Interviewer: The target is the ATP-dependent zinc metalloprotease YME1L1-like from Laurasiatheria, possibly just one domain of it: MQVTVPRPDVKGGTEILKWYLNKIKFDQSVDPEIIARGTVGFSGAELENLVNQAVLKAAVDEKEMVTMKELEFSKDKILIGHECRSMEIDNKNKTITAYHESGHTI

The starting nanobody, numbered sequentially along its chain, is: QVQLVESGGGVVQPGRSLRLSCAASGSTSSILSMGWYRQAPGKQRELVASILIRLPKTNYADSVKGRFTISRDNSKNTMYLQMNSLKPEDTAVYYCYAEVRTGVRFGFLETENYWGQGTQVTVSS

Here is the predicted structure of the unmutated complex.
Amino acid sequence: MQVTVPRPDVKGGTEILKWYLNKIKFDQSVDPEIIARGTVGFSGAELENLVNQAVLKAAVDEKEMVTMKELEFSKDKILIGHECRSMEIDNKNKTITAYHESGHTI
Amino acid sequence: QVQLVESGGGVVQPGRSLRLSCAASGSTSSILSMGWYRQAPGKQRELVASILIRLPKTNYADSVKGRFTISRDNSKNTMYLQMNSLKPEDTAVYYCYAEVRTGVRFGFLETENYWGQGTQVTVSS
């Protein structure tokens, strides 16, 4: 049994992103509302992960701060993970396929 | 280091207004957020209002929404709390605070909170 986590709307997602962005270095390109509009249905934990992954991406690319590019990259990465987990769940429900579930229930 | 000085407290009748000021000095360019807490006798200190500096965002306790407004002047060194329609339950010592960047670790900012000395607000007939 999974505990249901509340899902913010765009306004709520924007406020959550502003909170996590306040914990990092970012440049003037960053617009949290744009990211929030592309992440409707993300939990607060997923929005936190989005920001954390953007910091990691900036570090890997040897940047001093996060820009919109890193945030969009992280958004797309998480969305791809949602699609893969959904496909695995559907296959398990329809066929004998191993169920893979990690990280997204927190 | 950051130093915070509050002013504007006093004794007022219910329904009246007060404006609190918080002047910041020192390393003010490192301030990430500012706000107000209050503490009534026998109660824990509670958040009243806050403002994020870089991506401006205000936040209010439910008990003060629509009555209180947090703002900064154009110099960015003074924060205000406009308190309208005051009630006896707003009686408390009001503390200005600032969340200040002290370092960076693995891409994340490290912070420390600084507090003012407090200013008394008393709402009574």

Designer: Every structure and binding outcome here is computed, and none is measured.

Interviewer: The first mutant has tyrosine in place of the binder's Leu52 and glutamine in place of Pro56, both in CDR2. Leu52 rests against target Lys18 and Asn22, and Pro56's backbone hydrogen-bonds to Lys18. What happens?

Designer: Predicted binding is greatly reduced, with no reliable bound arrangement. Extra bulk or the loss of proline's rigidity may disturb the loop, but the effects can't be separated.

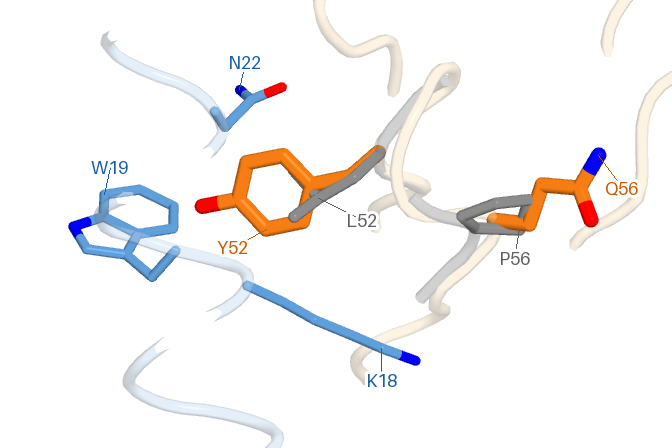
Tyr52 and Gln56 overlaid on the earlier pose near Lys18, Trp19 and Asn22, with old side chains gray, new ones orange and target residues blue. Dashes in these pictures mark polar contacts in a single prediction; some don't hold up in repeat predictions, and the text doesn't count them.

Interviewer: What about proline in place of binder Leu55, which nestles among target Lys18, Leu21, Phe26 and Pro32?

Designer: It is predicted to be strongly deleterious, and the model cannot place the binder with confidence. Proline probably fills that largely hydrophobic patch poorly, and it constrains the backbone.

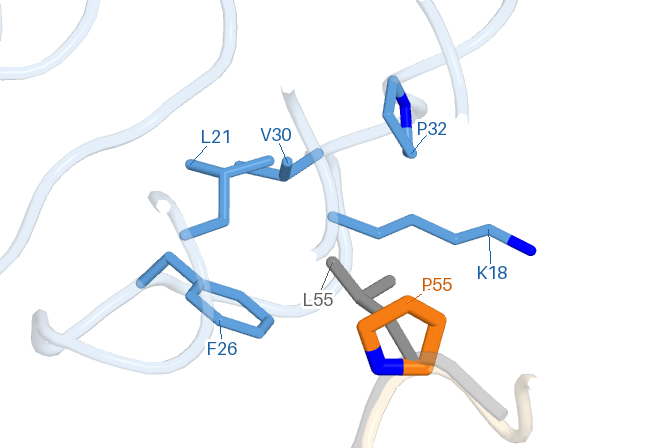
Proline in place of Leu55, overlaid on the earlier pose near target Lys18, Leu21, Phe26 and Pro32.

Interviewer: In CDR3, take asparagine in place of Arg101 and tyrosine in place of Gly107. Arg101 has no lasting contact, while Gly107 grazes target Ile24, Lys25 and Val55.

Designer: Predicted binding is improved, and this becomes the running best. Asn101 makes no lasting contact either. Tyr107 lies against target Val55, Ala58, Ala59, Lys63, Glu64 and Met65, pairs backbones with Lys25, and hydrogen-bonds to the Ala58 and Lys63 backbones. Covering that surface plausibly helps, though neither substitution is tested alone.

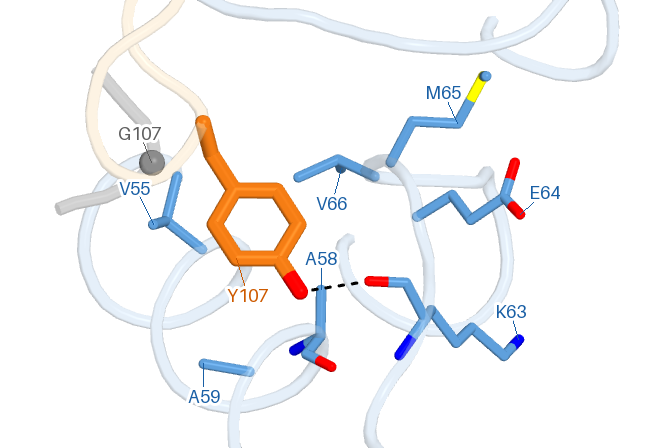
Tyrosine in place of Gly107, with target Val55, Ala58, Ala59 and Lys63 through Val66.

Interviewer: And proline in place of binder Val104, with leucine in place of Phe108? The valine brushes target Lys25, and the phenylalanine sits against Ile24 and Val55.

Designer: That mutant is far less likely to bind, by the model, and has no dependable pose. Losing the ring or stiffening CDR3 could each be responsible.

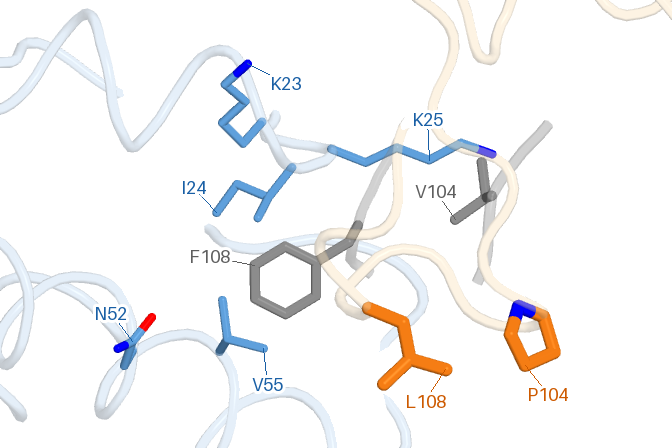
Pro104 and Leu108, with target Lys23, Ile24, Lys25, Asn52 and Val55.

Interviewer: How does leucine fare in place of binder Lys57, which lies along target Glu15 and Lys18?

Designer: It is computed to be favorable and joins the running best. Leucine keeps those contacts and adds target Trp19, which binder Leu52 now reaches too. A hydrophobic side chain likely suits this helix face, and it removes a positive charge beside Lys18.

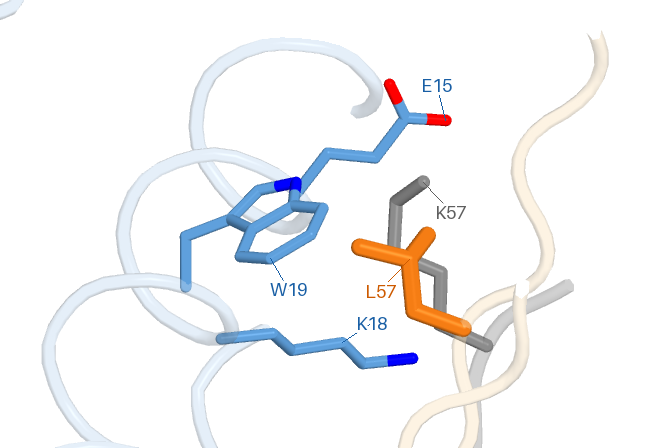
Leucine in place of Lys57, with target Glu15, Lys18 and Trp19.

Interviewer: Binder Phe106 only skims target Val55. Suppose leucine takes its place?

Designer: Predicted binding is essentially unchanged, so Phe106 stays. Leucine skims Val55 too, suggesting that either large hydrophobic residue serves in this setting.

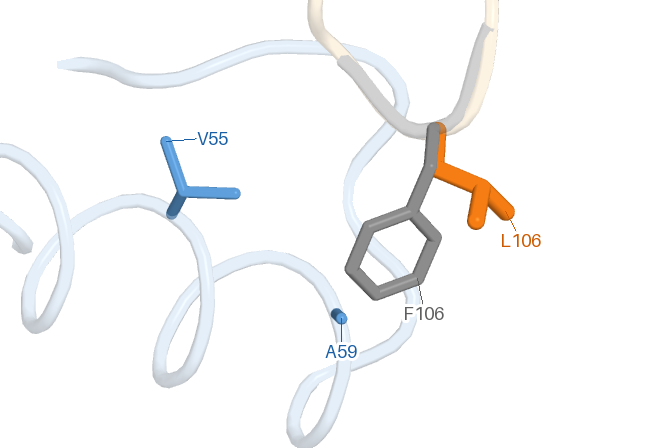
Leucine in place of Phe106, with target Val55 and Ala59.

Interviewer: What of tryptophan in place of binder Tyr107, whose contacts stretch from target Val55 to Met65?

Designer: It is predicted to bind worse. Tryptophan retains the bonds to target Lys25 and Lys63 and still touches Val55, Ala59 and Met65, but loses Ala58 and Glu64. The larger ring system seems to fit less snugly.

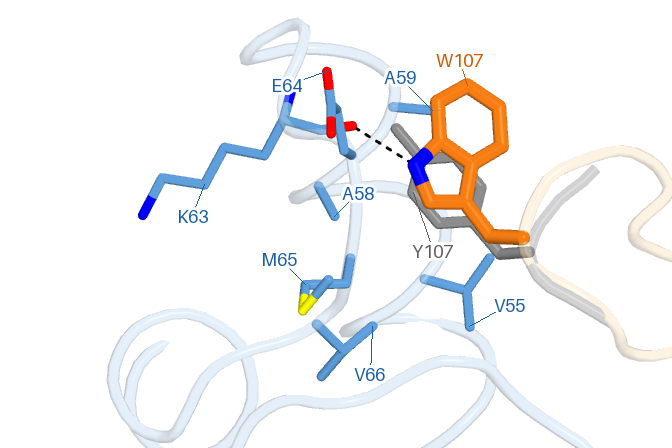
Tryptophan in place of Tyr107, with target Val55, Ala58, Ala59 and Lys63 through Val66.

Interviewer: And arginine in place of that same tyrosine, a neighbor of target Glu64?

Designer: The substitution is computed to be unfavorable. The bonds to target Lys25 and Lys63 survive, but close packing shrinks to Ala59, and no salt bridge appears. A flexible, charged chain is probably a poor stand-in for a flat ring.

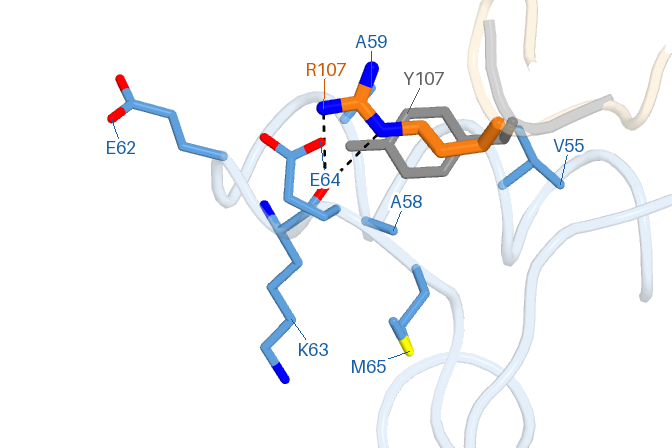
Arginine in place of Tyr107, with target Val55, Ala58, Ala59 and Glu62 through Met65.

Interviewer: Consider isoleucine in place of binder Leu55, among target Lys18, Leu21, Phe26 and Pro32.

Designer: Predicted binding is reduced. Isoleucine keeps those neighbors and adds target Asn22. Elsewhere, binder Glu99 gains a salt bridge to target Lys23, while binder Leu109 loses touch with Lys25. The contacts don't explain the decline, though branching next to the backbone may be awkward here.

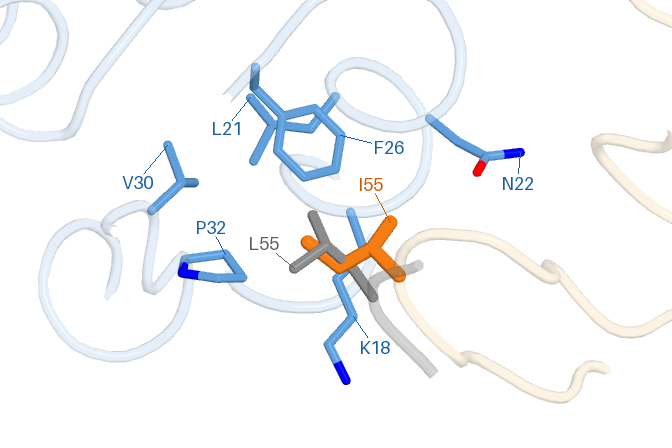
Isoleucine in place of Leu55, with target Lys18, Leu21, Asn22, Phe26 and Pro32.

Interviewer: What about phenylalanine in place of both binder Leu32 and Leu57? Leu32, in CDR1, grazes target Asn22, and Leu57 touches Glu15, Lys18 and Trp19.

Designer: The pair is predicted to bind much worse. Phe32 settles against Asn22, but Phe57 loses Trp19, and binder Arg54 loses its hydrogen bond to the target's Leu21 backbone. Either ring might be nudging CDR2 out of position.

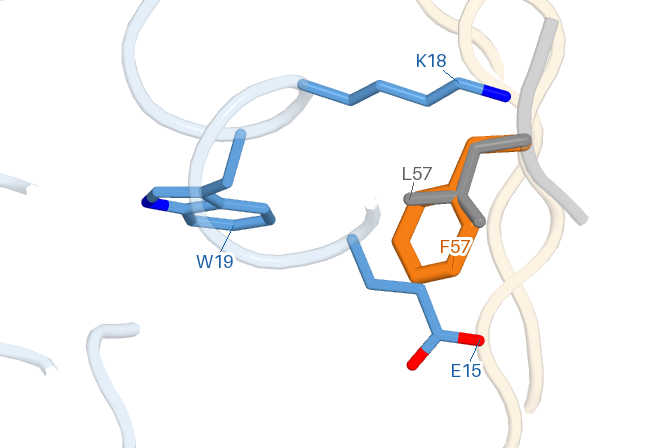
Phenylalanine in place of Leu57, with target Glu15, Lys18 and Trp19.

Interviewer: Binder Tyr107 hydrogen-bonds to the backbones of target Ala58 and Lys63. What happens with phenylalanine in its place?

Designer: That is predicted to be neutral, and tyrosine stays. Those hydrogen bonds vanish, while the packing and the backbone pairing with target Lys25 remain. The ring evidently matters more than its hydroxyl.

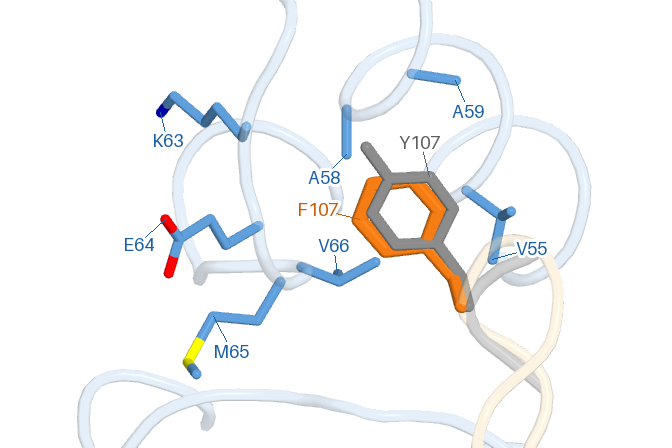
Phenylalanine in place of Tyr107, with target Val55, Ala58, Ala59 and Lys63 through Val66.

Interviewer: Now combine that substitution with phenylalanine in place of binder Leu109, which pairs backbones with target Lys23 and lies along Lys23, Ile24 and Lys25.

Designer: By the model, this mutant is less likely to bind. Phe107 alone is neutral, which points to Phe109. It keeps leucine's contacts, but binder Arg54 loses its bond to target Leu21, so the added bulk may shift the binder.

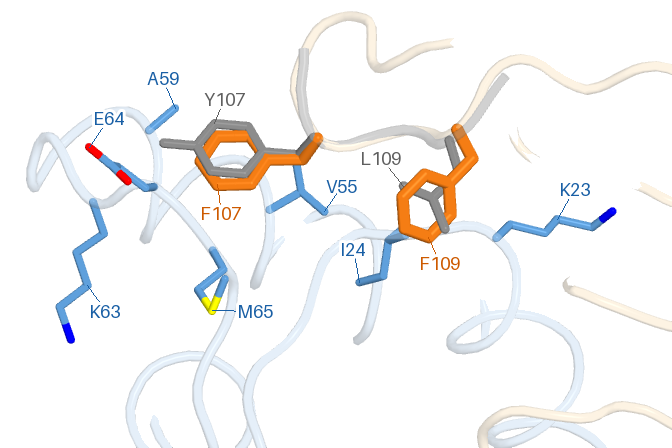
Phe107 and Phe109, with target Lys23, Ile24, Val55, Ala59 and Lys63 through Met65.

Interviewer: Take threonine in place of binder Leu57 and glycine in place of Tyr107. The leucine touches target Glu15, Lys18 and Trp19, and the tyrosine spans Val55 to Met65.

Designer: Together they are predicted to be deleterious. Thr57 hydrogen-bonds to Glu15 and still touches Lys18 but loses Trp19, while Gly107 scarcely reaches the target. Reduced packing at either site could account for it.

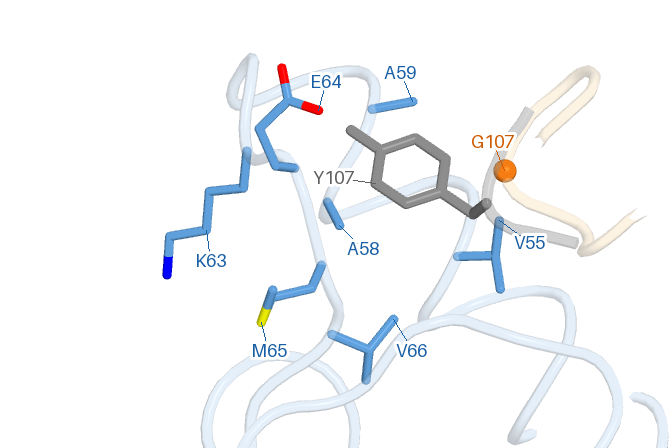
Glycine in place of Tyr107, with target Val55, Ala58, Ala59 and Lys63 through Val66.

Interviewer: What about glutamate in place of binder Tyr107, which touches target Lys63 and Glu64 along with nonpolar neighbors?

Designer: Predicted binding is sharply reduced. Glutamate merely brushes target Val55, and even the backbone pairing with Lys25 goes. A carboxylate is likely costly to bury here, and Glu64 may repel it.

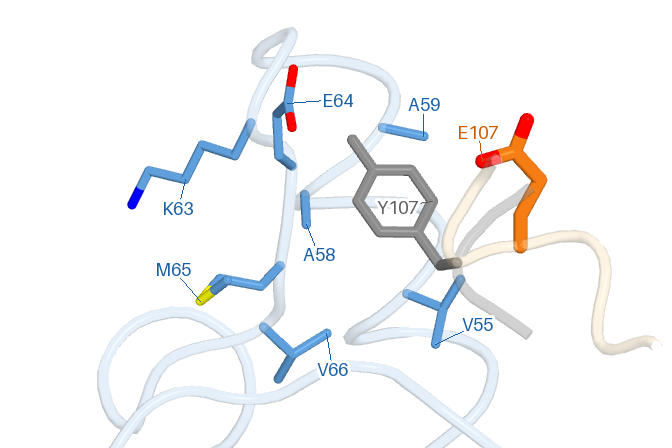
Glutamate in place of Tyr107, with target Val55, Ala58, Ala59 and Lys63 through Val66.

Interviewer: Suppose glycine in place of that tyrosine comes with tyrosine in place of binder Phe108, which rests on target Ile24 and Val55?

Designer: Predicted binding is about unchanged, and the running best stands. Gly107 gives up the ring's contacts, while Tyr108 keeps Ile24 and Val55 and adds a hydrogen bond to target Asn52. That bond may compensate, although Tyr108 is never tested alone.

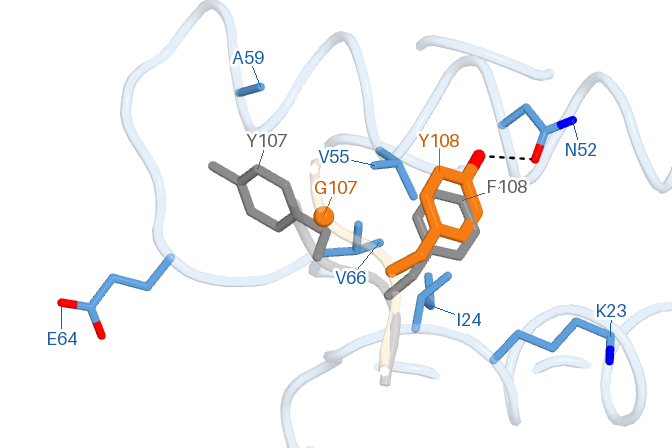
Gly107 and Tyr108, with target Lys23, Ile24, Asn52, Val55, Ala59 and Glu64.

Interviewer: How about glutamate in place of binder Leu52, now against target Trp19 and Asn22?

Designer: It is predicted to be beneficial, giving a new running best. Glu52 keeps Asn22 and loses Trp19. Binder Arg54 now leans on Asn22, Leu55's backbone hydrogen-bonds to it, and Phe106 closes in on target Val55. A polar residue may let the loop seat better. The target's nearby lysines might also favor an acid, though no salt bridge appears.

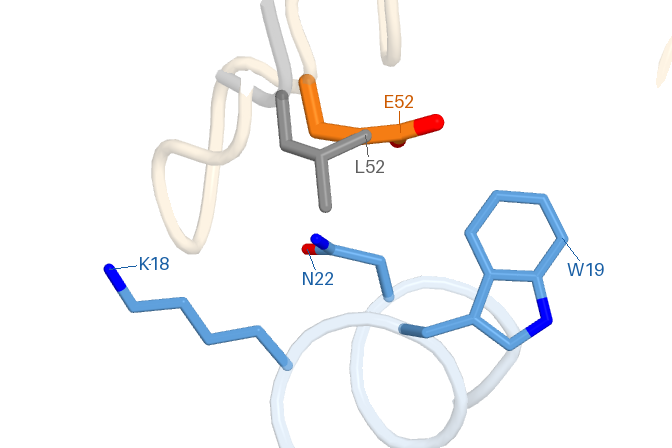
Glutamate in place of Leu52, with target Lys18, Trp19 and Asn22.

Interviewer: And alanine in place of binder Phe106, which now touches target Val55, Leu56 and Ala59?

Designer: This mutant is predicted to bind worse. Ala106 touches target Glu64 instead, and the CDR3 contacts rearrange, with binder Leu109 losing its backbone bond to target Lys23. Since leucine is tolerated in the earlier design, hydrophobic bulk is probably what counts.

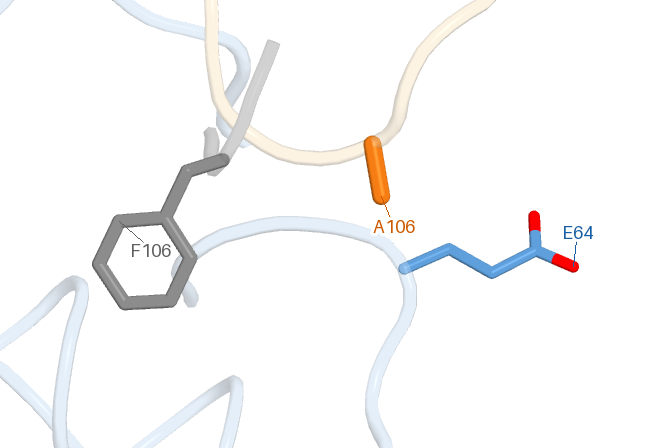
Alanine in place of Phe106 beside target Glu64, with the old binder overlaid on the new pose.

Interviewer: Which design comes out best overall?

Designer: The one carrying Glu52, Leu57, Asn101 and Tyr107, which is predicted to bind far better than the start, with a confidently modelled interface: QVQLVESGGGVVQPGRSLRLSCAASGSTSSILSMGWYRQAPGKQRELVASIEIRLPLTNYADSVKGRFTISRDNSKNTMYLQMNSLKPEDTAVYYCYAEVNTGVRFYFLETENYWGQGTQVTVSS

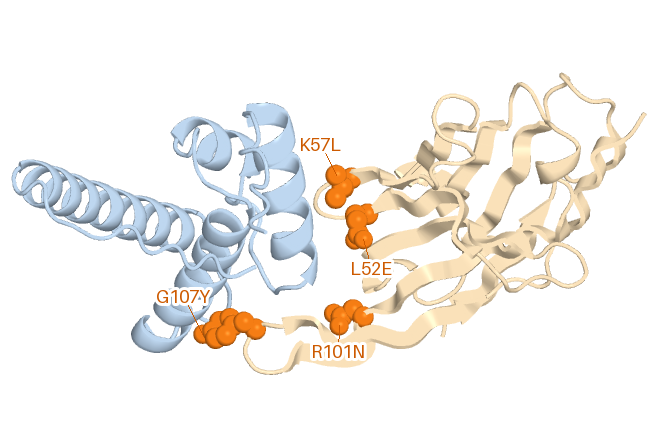
The final complex, with the target pale blue, the binder pale orange and side chains that differ from the start as orange spheres.

Interviewer: So what does this target want from a binder?

Designer: The predictions favor a grip shared between CDR2 and CDR3. In CDR2, they favor leucine at 55 against target Leu21, Phe26 and Pro32, leucine at 57 by Trp19, and glutamate at 52 beside Asn22. Binder Arg54, never varied, hydrogen-bonds to the backbones of target Leu21, Asn22 and Ile24.

In CDR3, they favor a large hydrophobic residue at 106, tyrosine or phenylalanine at 107, probably an aromatic ring at 108, and leucine at 109. These cover target Ile24 and the stretch from Val55 to Met65, while pairing backbones with Lys23 and Lys25.

The predictions disfavor proline or isoleucine at 55, alanine at 106, tryptophan or a charge at 107, and probably phenylalanine at 109. The pairs Tyr52 with Gln56, Pro104 with Leu108, Phe32 with Phe57, and Thr57 with Gly107 are also computed to be unfavorable, though the blame within each is unresolved.